# Designing a minibinder against a class I SAM-dependent methyltransferase

A tryptophan sits in a short loop of the target, beside a phenylalanine and just past a helix bearing tyrosine, alanine and leucine. The target is a class I SAM-dependent methyltransferase from Actinomycetes, possibly one domain of it, and the binder has 65 residues. All structures and binding effects here are inferred by computation, not observed.

Target: MGEPVSLGEVQETLLIPLYGRARDAGDTRSILGDDMAVKLVEEIDYDFAKFTGPSLGGAVLRASIFDQYVRDFLDEHPDGTVVDLGCGLSTRFDRLDNGRVRWFDLDVDDTMALRRKFFEDTTRYTMIAGSLFSTEWYEQVRERSGPVFLLSEAVLLYFPPEEVNAVLGQLAQAFPSTPLAFDTGGPIMMNNQDRNPDFRQVPARMKWVCEDPRTLEQFGLALVESRTFASPQREVASRWPAKHRYGMRALSWFPPVRTYKLNLFRTEMSEPS

Starting binder: MDDYELEYLAADTNPSEETIDEMYKQHEEILEEMKKDGASEEAIREMRKLPEKARKLMRRIYRSQ

This is the structural model for those sequences.
Amino acid sequence: MGEPVSLGEVQETLLIPLYGRARDAGDTRSILGDDMAVKLVEEIDYDFAKFTGPSLGGAVLRASIFDQYVRDFLDEHPDGTVVDLGCGLSTRFDRLDNGRVRWFDLDVDDTMALRRKFFEDTTRYTMIAGSLFSTEWYEQVRERSGPVFLLSEAVLLYFPPEEVNAVLGQLAQAFPSTPLAFDTGGPIMMNNQDRNPDFRQVPARMKWVCEDPRTLEQFGLALVESRTFASPQREVASRWPAKHRYGMRALSWFPPVRTYKLNLFRTEMSEPS
Amino acid sequence: MDDYELEYLAADTNPSEETIDEMYKQHEEILEEMKKDGASEEAIREMRKLPEKARKLMRRIYRSQ
Repeated sequence: MGEPVSLGEVQETLLIPLYGRARDAGDTRSILGDDMAVKLVEEIDYDFAKFTGPSLGGAVLRASIFDQYVRDFLDEHPDGTVVDLGCGLSTRFDRLDNGRVRWFDLDVDDTMALRRKFFEDTTRYTMIAGSLFSTEWYEQVRERSGPVFLLSEAVLLYFPPEEVNAVLGQLAQAFPSTPLAFDTGGPIMMNNQDRNPDFRQVPARMKWVCEDPRTLEQFGLALVESRTFASPQREVASRWPAKHRYGMRALSWFPPVRTYKLNLFRTEMSEPS
Repeated sequence: MDDYELEYLAADTNPSEETIDEMYKQHEEILEEMKKDGASEEAIREMRKLPEKARKLMRRIYRSQ
């Protein structure tokens, strides 16, 4: 039986998606079945009840779509490598582990210190304390040959465009022919973020707008697919309650649904000389 | 979908009349799929209301500007 864990001031921004996944696990028609998220919410000494806005449901739907991108990769490459860039308090390894995958969760020192209170490294699971914008983690990930999948969920939106553009180019060069998944948001989402009551509870604010993910191909990426909450994968849609499955389609013409995209890219092959 | 979720999703939008017509056409297709999939009468009734609820919120937002 573990002791309650107290939070530092900066770590509150990780709690909205965590609480969303924990509430989902308590639902009779759970989308994720995230029992680990329930455990973390029980162990963290925090008033989660203050989060009541749309981000809770949104985080669950988002995670289910990213989970499917990773599942599709693992179906093809069961012993491949997955790297979660800016992992926060994600439980994705616990949800998706197939007993063969090599998994890296990367985040900055403060976030990783919190994670290490709940998770431990194993022979197949490694936590890396570092910046996704640095190159120091590349060598550790590339120590073994084989297919790699890179993802960054709800992270790049919060960084300046110049930093995002630079890191996309860096990743494309360092990891050629590699799937890379991340979300993008349109200008309406950024311009109205202060109307979201959950954002009023935390300091984080979106800084990066990308309405058309095809424009990111200039950084050495090829767009494989781009999904919205109105167009999840078939496998994902079948798990969503009718309220979400049909409701998001009914709202597909509204800019927040239409322009928030969950994208799968593939980095280009090495340039021929 | 509660009022917070709907208000957030409807914020800062001013769709054209053509876009509104396309939205309602798609919505009728969604309702027919729900019927074929065996959705309850209550679920279909609530879903039928959703586009107009969203449009009412958009009109309020634009008038406040």

The binder's second helix lies along target residues Y246, R249, A250 and W253, while its third meets Y246, G247, L251 and F254. Each design makes substitutions in the template, the best binder so far, and is compared with it.

## 1. L6Y + D12N

When introduced into this binder, L6Y + D12N has no predicted effect on binding. Binder position 6 lets go of the target's L251, and position 12 trades a hydrogen bond with target N192 for contact with I188. Both old contacts appear dispensable, and the template stays.

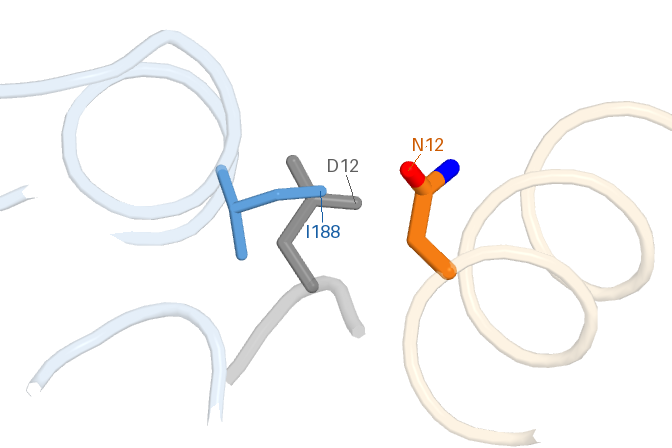
D12N near target I188, with the old binder overlaid on the new pose, the old side chain gray, the new one orange and target residues blue. Throughout, dashed lines are the polar contacts of just the one model drawn; the text counts only contacts that most of the models share.

## 2. M58V

M58V likely makes the binder neither tighter nor looser in the model. Methionine in the third helix rests against the target's F254, which the shorter valine only grazes. That contact seems to contribute little, and M58 remains.

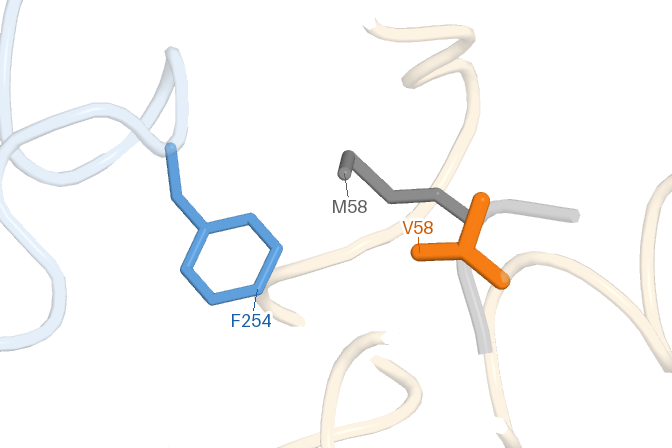
M58V beside target F254.

## 3. D12L

D12L seems not to matter for predicted binding. Leucine cannot keep the loop's hydrogen bond to target N192, but lies against N192 and P256. Nonpolar contact may compensate, and the template is unchanged.

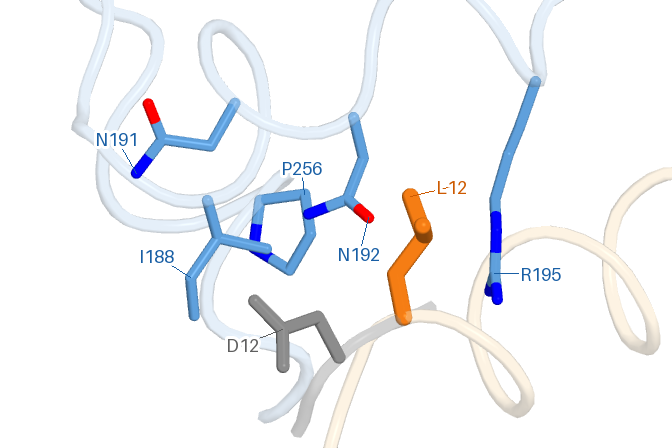
D12L among target I188, N191, N192, R195 and P256.

## 4. I30M

In this binder, I30M is predicted to impair binding and is dropped. Isoleucine in the second helix nestles against target Y246, R249 and A250, whereas the methionine version cannot be placed reliably. The site may prefer a compact, branched shape to a long, flexible one.

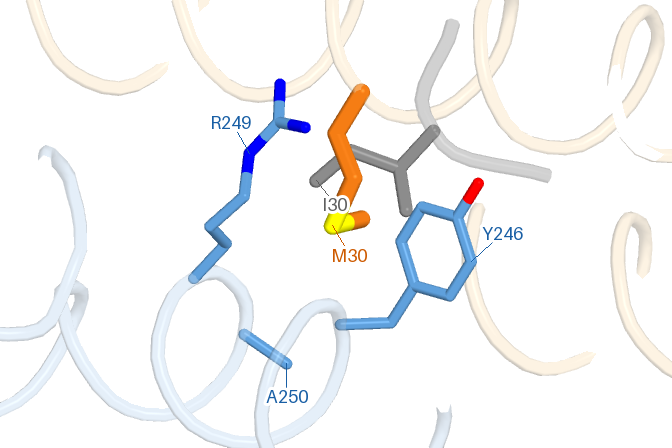
I30M with target Y246, R249 and A250.

## 5. A11R + A39E

A11R + A39E is expected to make a tighter binder, which becomes the template. Loop position 39, previously unengaged, now forms a salt bridge with target R245 and leans on Y246, while position 11 loses its contact with target R195. Charge pairing is a plausible explanation, although neither substitution is tested alone.

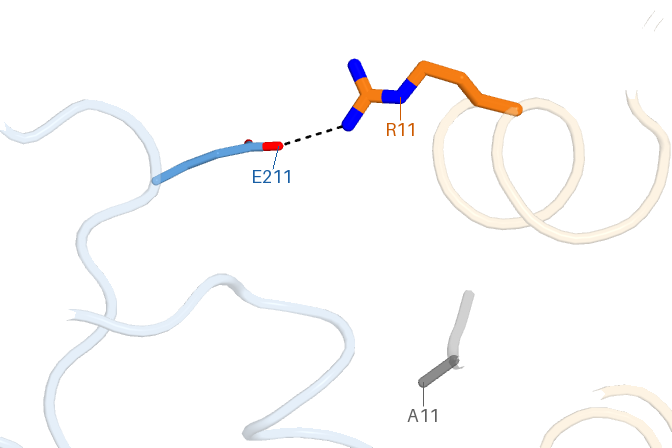
A11R near target E211, with the old binder overlaid on the new pose.

## 6. E5N + M47V

E5N + M47V seems to help binding in the prediction, and both are carried forward. Position 5 makes no lasting contact before or after, and valine in the third helix meets target Y246 and G247 just as methionine does. The binder repositions and its E39 reaches target A242, but the contacts do not clearly explain the gain.

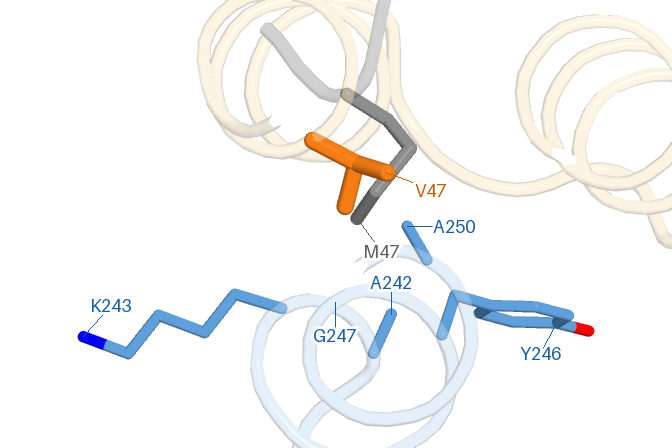
M47V with target A242, K243, Y246, G247 and A250.

## 7. E33W + L50Y

Introducing E33W + L50Y severely impairs predicted binding, so the template stands. Binder E33 pairs with target R249, and L50 fits against target G247 and L251; with both replaced, no trustworthy placement emerges. Tryptophan cannot form the salt bridge, and tyrosine may suit leucine's nonpolar niche poorly. Either could be responsible.

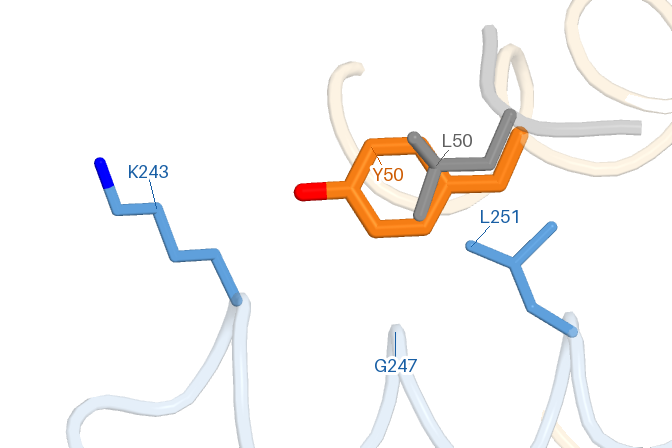
L50Y near target K243, G247 and L251.

## 8. Y4D + V47Q

Y4D + V47Q likely gives a looser binder, by computation, and is set aside. Position 4 is unengaged in both versions. Glutamine 47 hydrogen-bonds to the backbone of target Y246 but leaves G247, and the binder moves. A polar group may be unwelcome where valine sits.

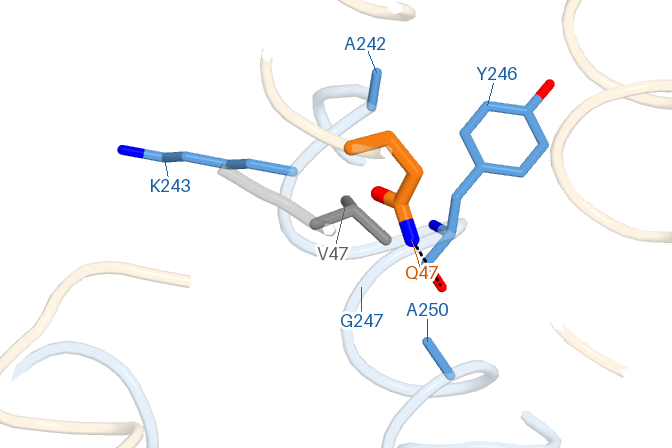
V47Q with target A242, K243, Y246, G247 and A250.

## 9. D12G

D12G appears to make no difference to modelled binding and is not kept. In this template, D12 has no persistent contact, and glycine merely brushes target I188. As the binder resettles, its Y8 gains a backbone hydrogen bond with target N192 and its M58 leaves F254, changes that may cancel.

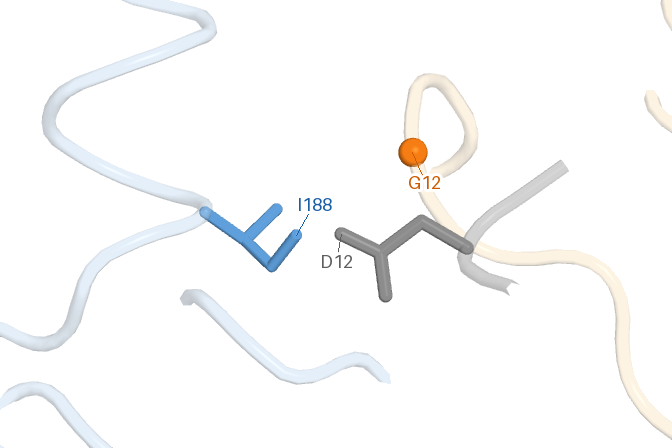
D12G near target I188, with the old binder overlaid on the new pose.

## 10. L50N + I61S

Placed in this binder, L50N + I61S is predicted to weaken binding greatly. Asparagine hardly reaches target G247 and L251, and serine gives up isoleucine's contacts with target N192 and R195. Losing nonpolar bulk at both third-helix positions probably explains the drop, and the template is retained.

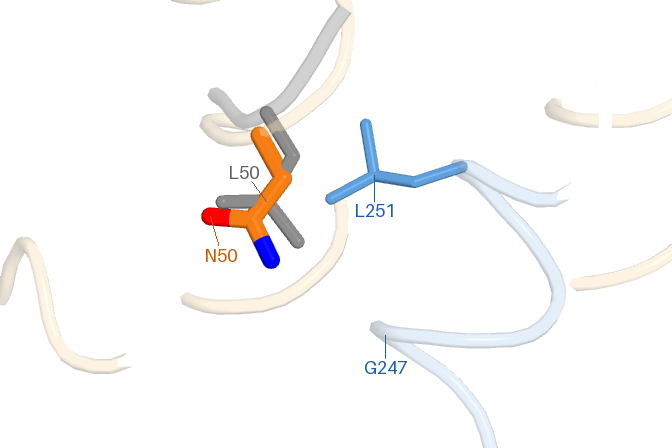
L50N beside target G247 and L251.

## 11. E39Y + V47T

E39Y + V47T is expected to loosen binding relative to the template, which stays. Tyrosine keeps contact with target A242 and Y246 but forfeits the salt bridge to R245. Threonine, valine's polar look-alike, only skims target Y246 and A250. Lost charge, added polarity or both may be to blame.

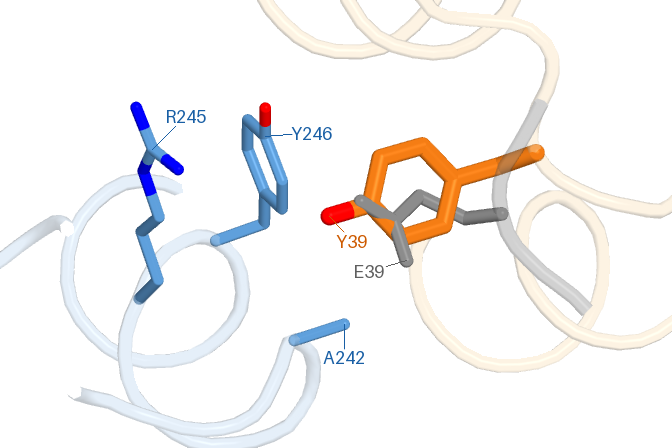
E39Y with target A242, R245 and Y246.

## 12. Y4D + R45E

Y4D + R45E seems immaterial to predicted binding and is not adopted. Neither position holds onto the target before or after, although the binder shifts. Tolerance of Y4D here suggests that V47Q causes the loss in design 8.

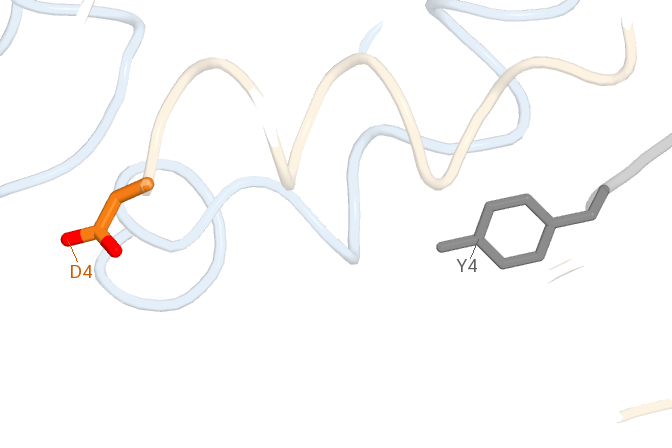
Y4D, with the old binder overlaid on the new pose and no target residue close enough to draw.

## 13. D12H + L50Q

Once introduced, D12H + L50Q sharply impairs computed binding, and the pair is discarded. Histidine gains contact with target N192, but glutamine abandons target G247 and L251. Since position 12 tolerates other substitutions, losing leucine is the likelier cause.

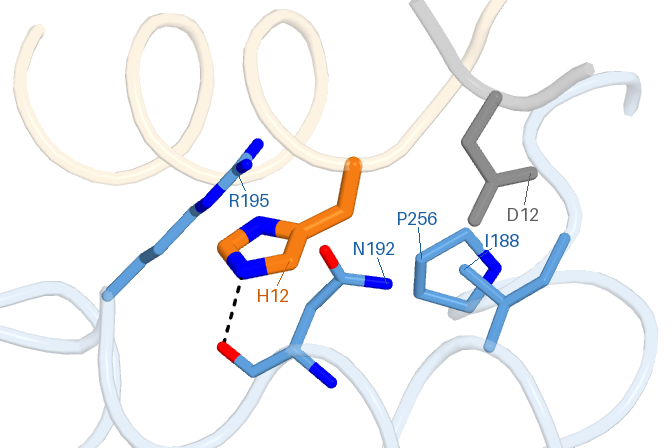
D12H among target I188, N192, R195 and P256, with the old binder overlaid on the new pose.

## 14. P51I

P51I likely makes a much tighter binder, according to the prediction, and this becomes the template. Proline only grazes target W253, whereas isoleucine settles against A250. The binder repositions, and its Y4 now hydrogen-bonds to target H244 and contacts L251. Isoleucine adds nonpolar surface and restores a backbone NH within the third helix, and either may contribute.

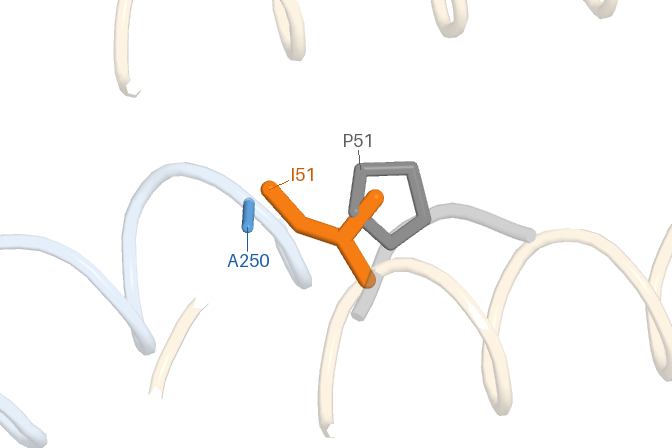
P51I beside target A250, with the old binder overlaid on the new pose.

## 15. H27I

H27I seems to hurt predicted binding badly, so histidine stays. From the second helix, H27 touches target A250 and hydrogen-bonds to its backbone; isoleucine does neither. Neighbouring binder Q26 also loses its backbone bond to target R249 and its close fit against W253, suggesting that histidine anchors this stretch.

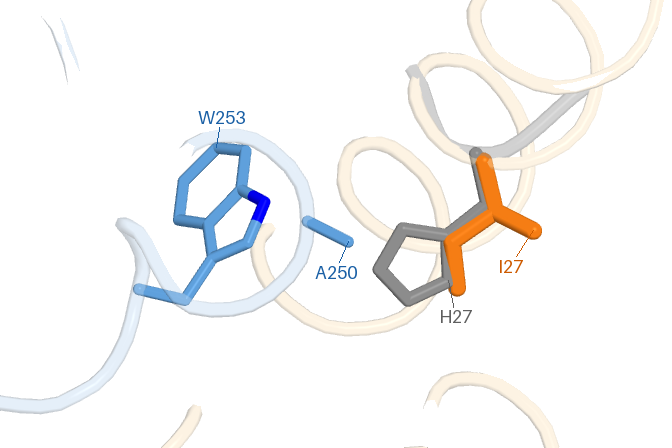
H27I near target A250 and W253.

## 16. N5Y + I30A

In this binder, N5Y + I30A is modelled as impairing binding and is not kept. Tyrosine extends position 5's reach from target P54 to N192, R195, N196 and P197, but alanine 30 loses target Y246. Binder D3 and Y4 also lose their polar links to target K243 and H244. Either substitution could outweigh the added contact.

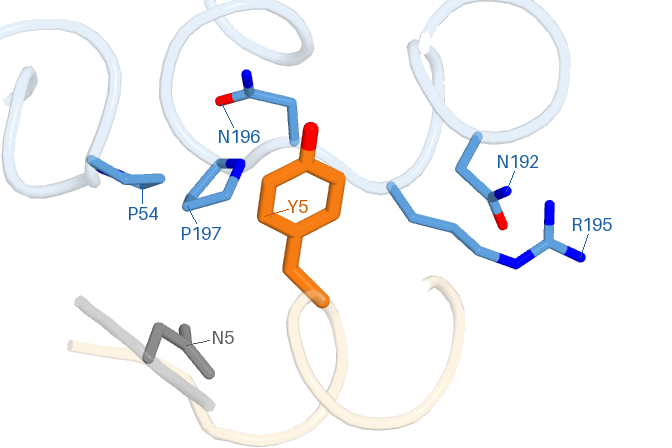
N5Y among target P54, N192, R195, N196 and P197, with the old binder overlaid on the new pose.

## 17. Q26I + E33D

Q26I + E33D is predicted to yield a looser binder, leaving the template in place. Isoleucine cannot supply glutamine's hydrogen bonds to target W253 and the R249 backbone. The shorter aspartate keeps the salt bridge to R249 but no longer touches Y246. Both losses may count.

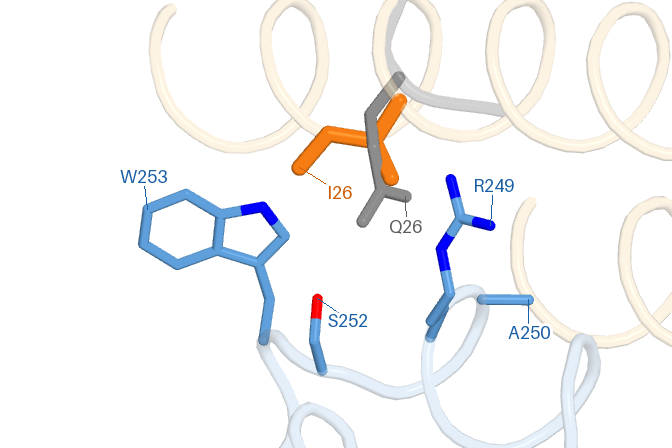
Q26I with target R249, A250, S252 and W253.

## The resulting binder

The best binder is design 14, carrying E5N + A11R + A39E + M47V + P51I. Its interface is confidently modelled, and it is predicted to bind far better than the starting binder.

Final binder: MDDYNLEYLARDTNPSEETIDEMYKQHEEILEEMKKDGESEEAIREVRKLIEKARKLMRRIYRSQ

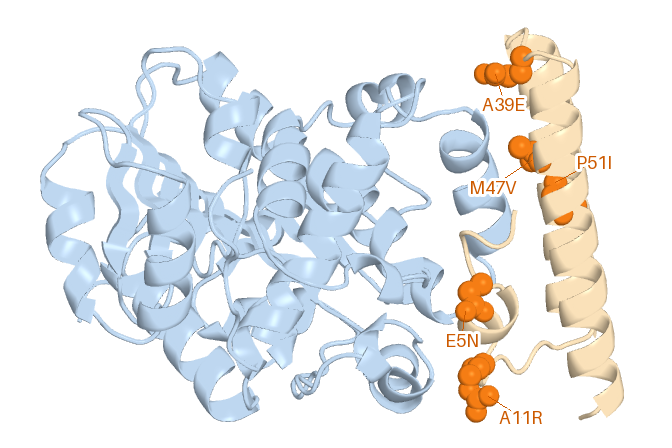
The final complex, with the target pale blue, the binder pale orange and side chains that differ from the start as orange spheres.

## What this target wants

The predictions favor compact nonpolar side chains against the target helix from Y246 to L251: binder I30, V47, L50 and I51. Single substitutions support isoleucine at 30 and 51, while the evidence at 47 and 50 comes from pairs.

Around this core, they favor precise polar partners. Binder H27 bonds to the backbone of target A250 and, with support only from paired substitutions, Q26 bonds to target R249 and W253, while E33 and E39 pair with target R249 and R245. Binder position 12 accepts varied chemistry, and position 58 tolerates valine.

The predictions argue against proline at 51, methionine or alanine at 30, polar or aromatic replacements for L50, polar residues at 47, and trading the hydrogen bonds of Q26 or H27 for hydrophobic bulk.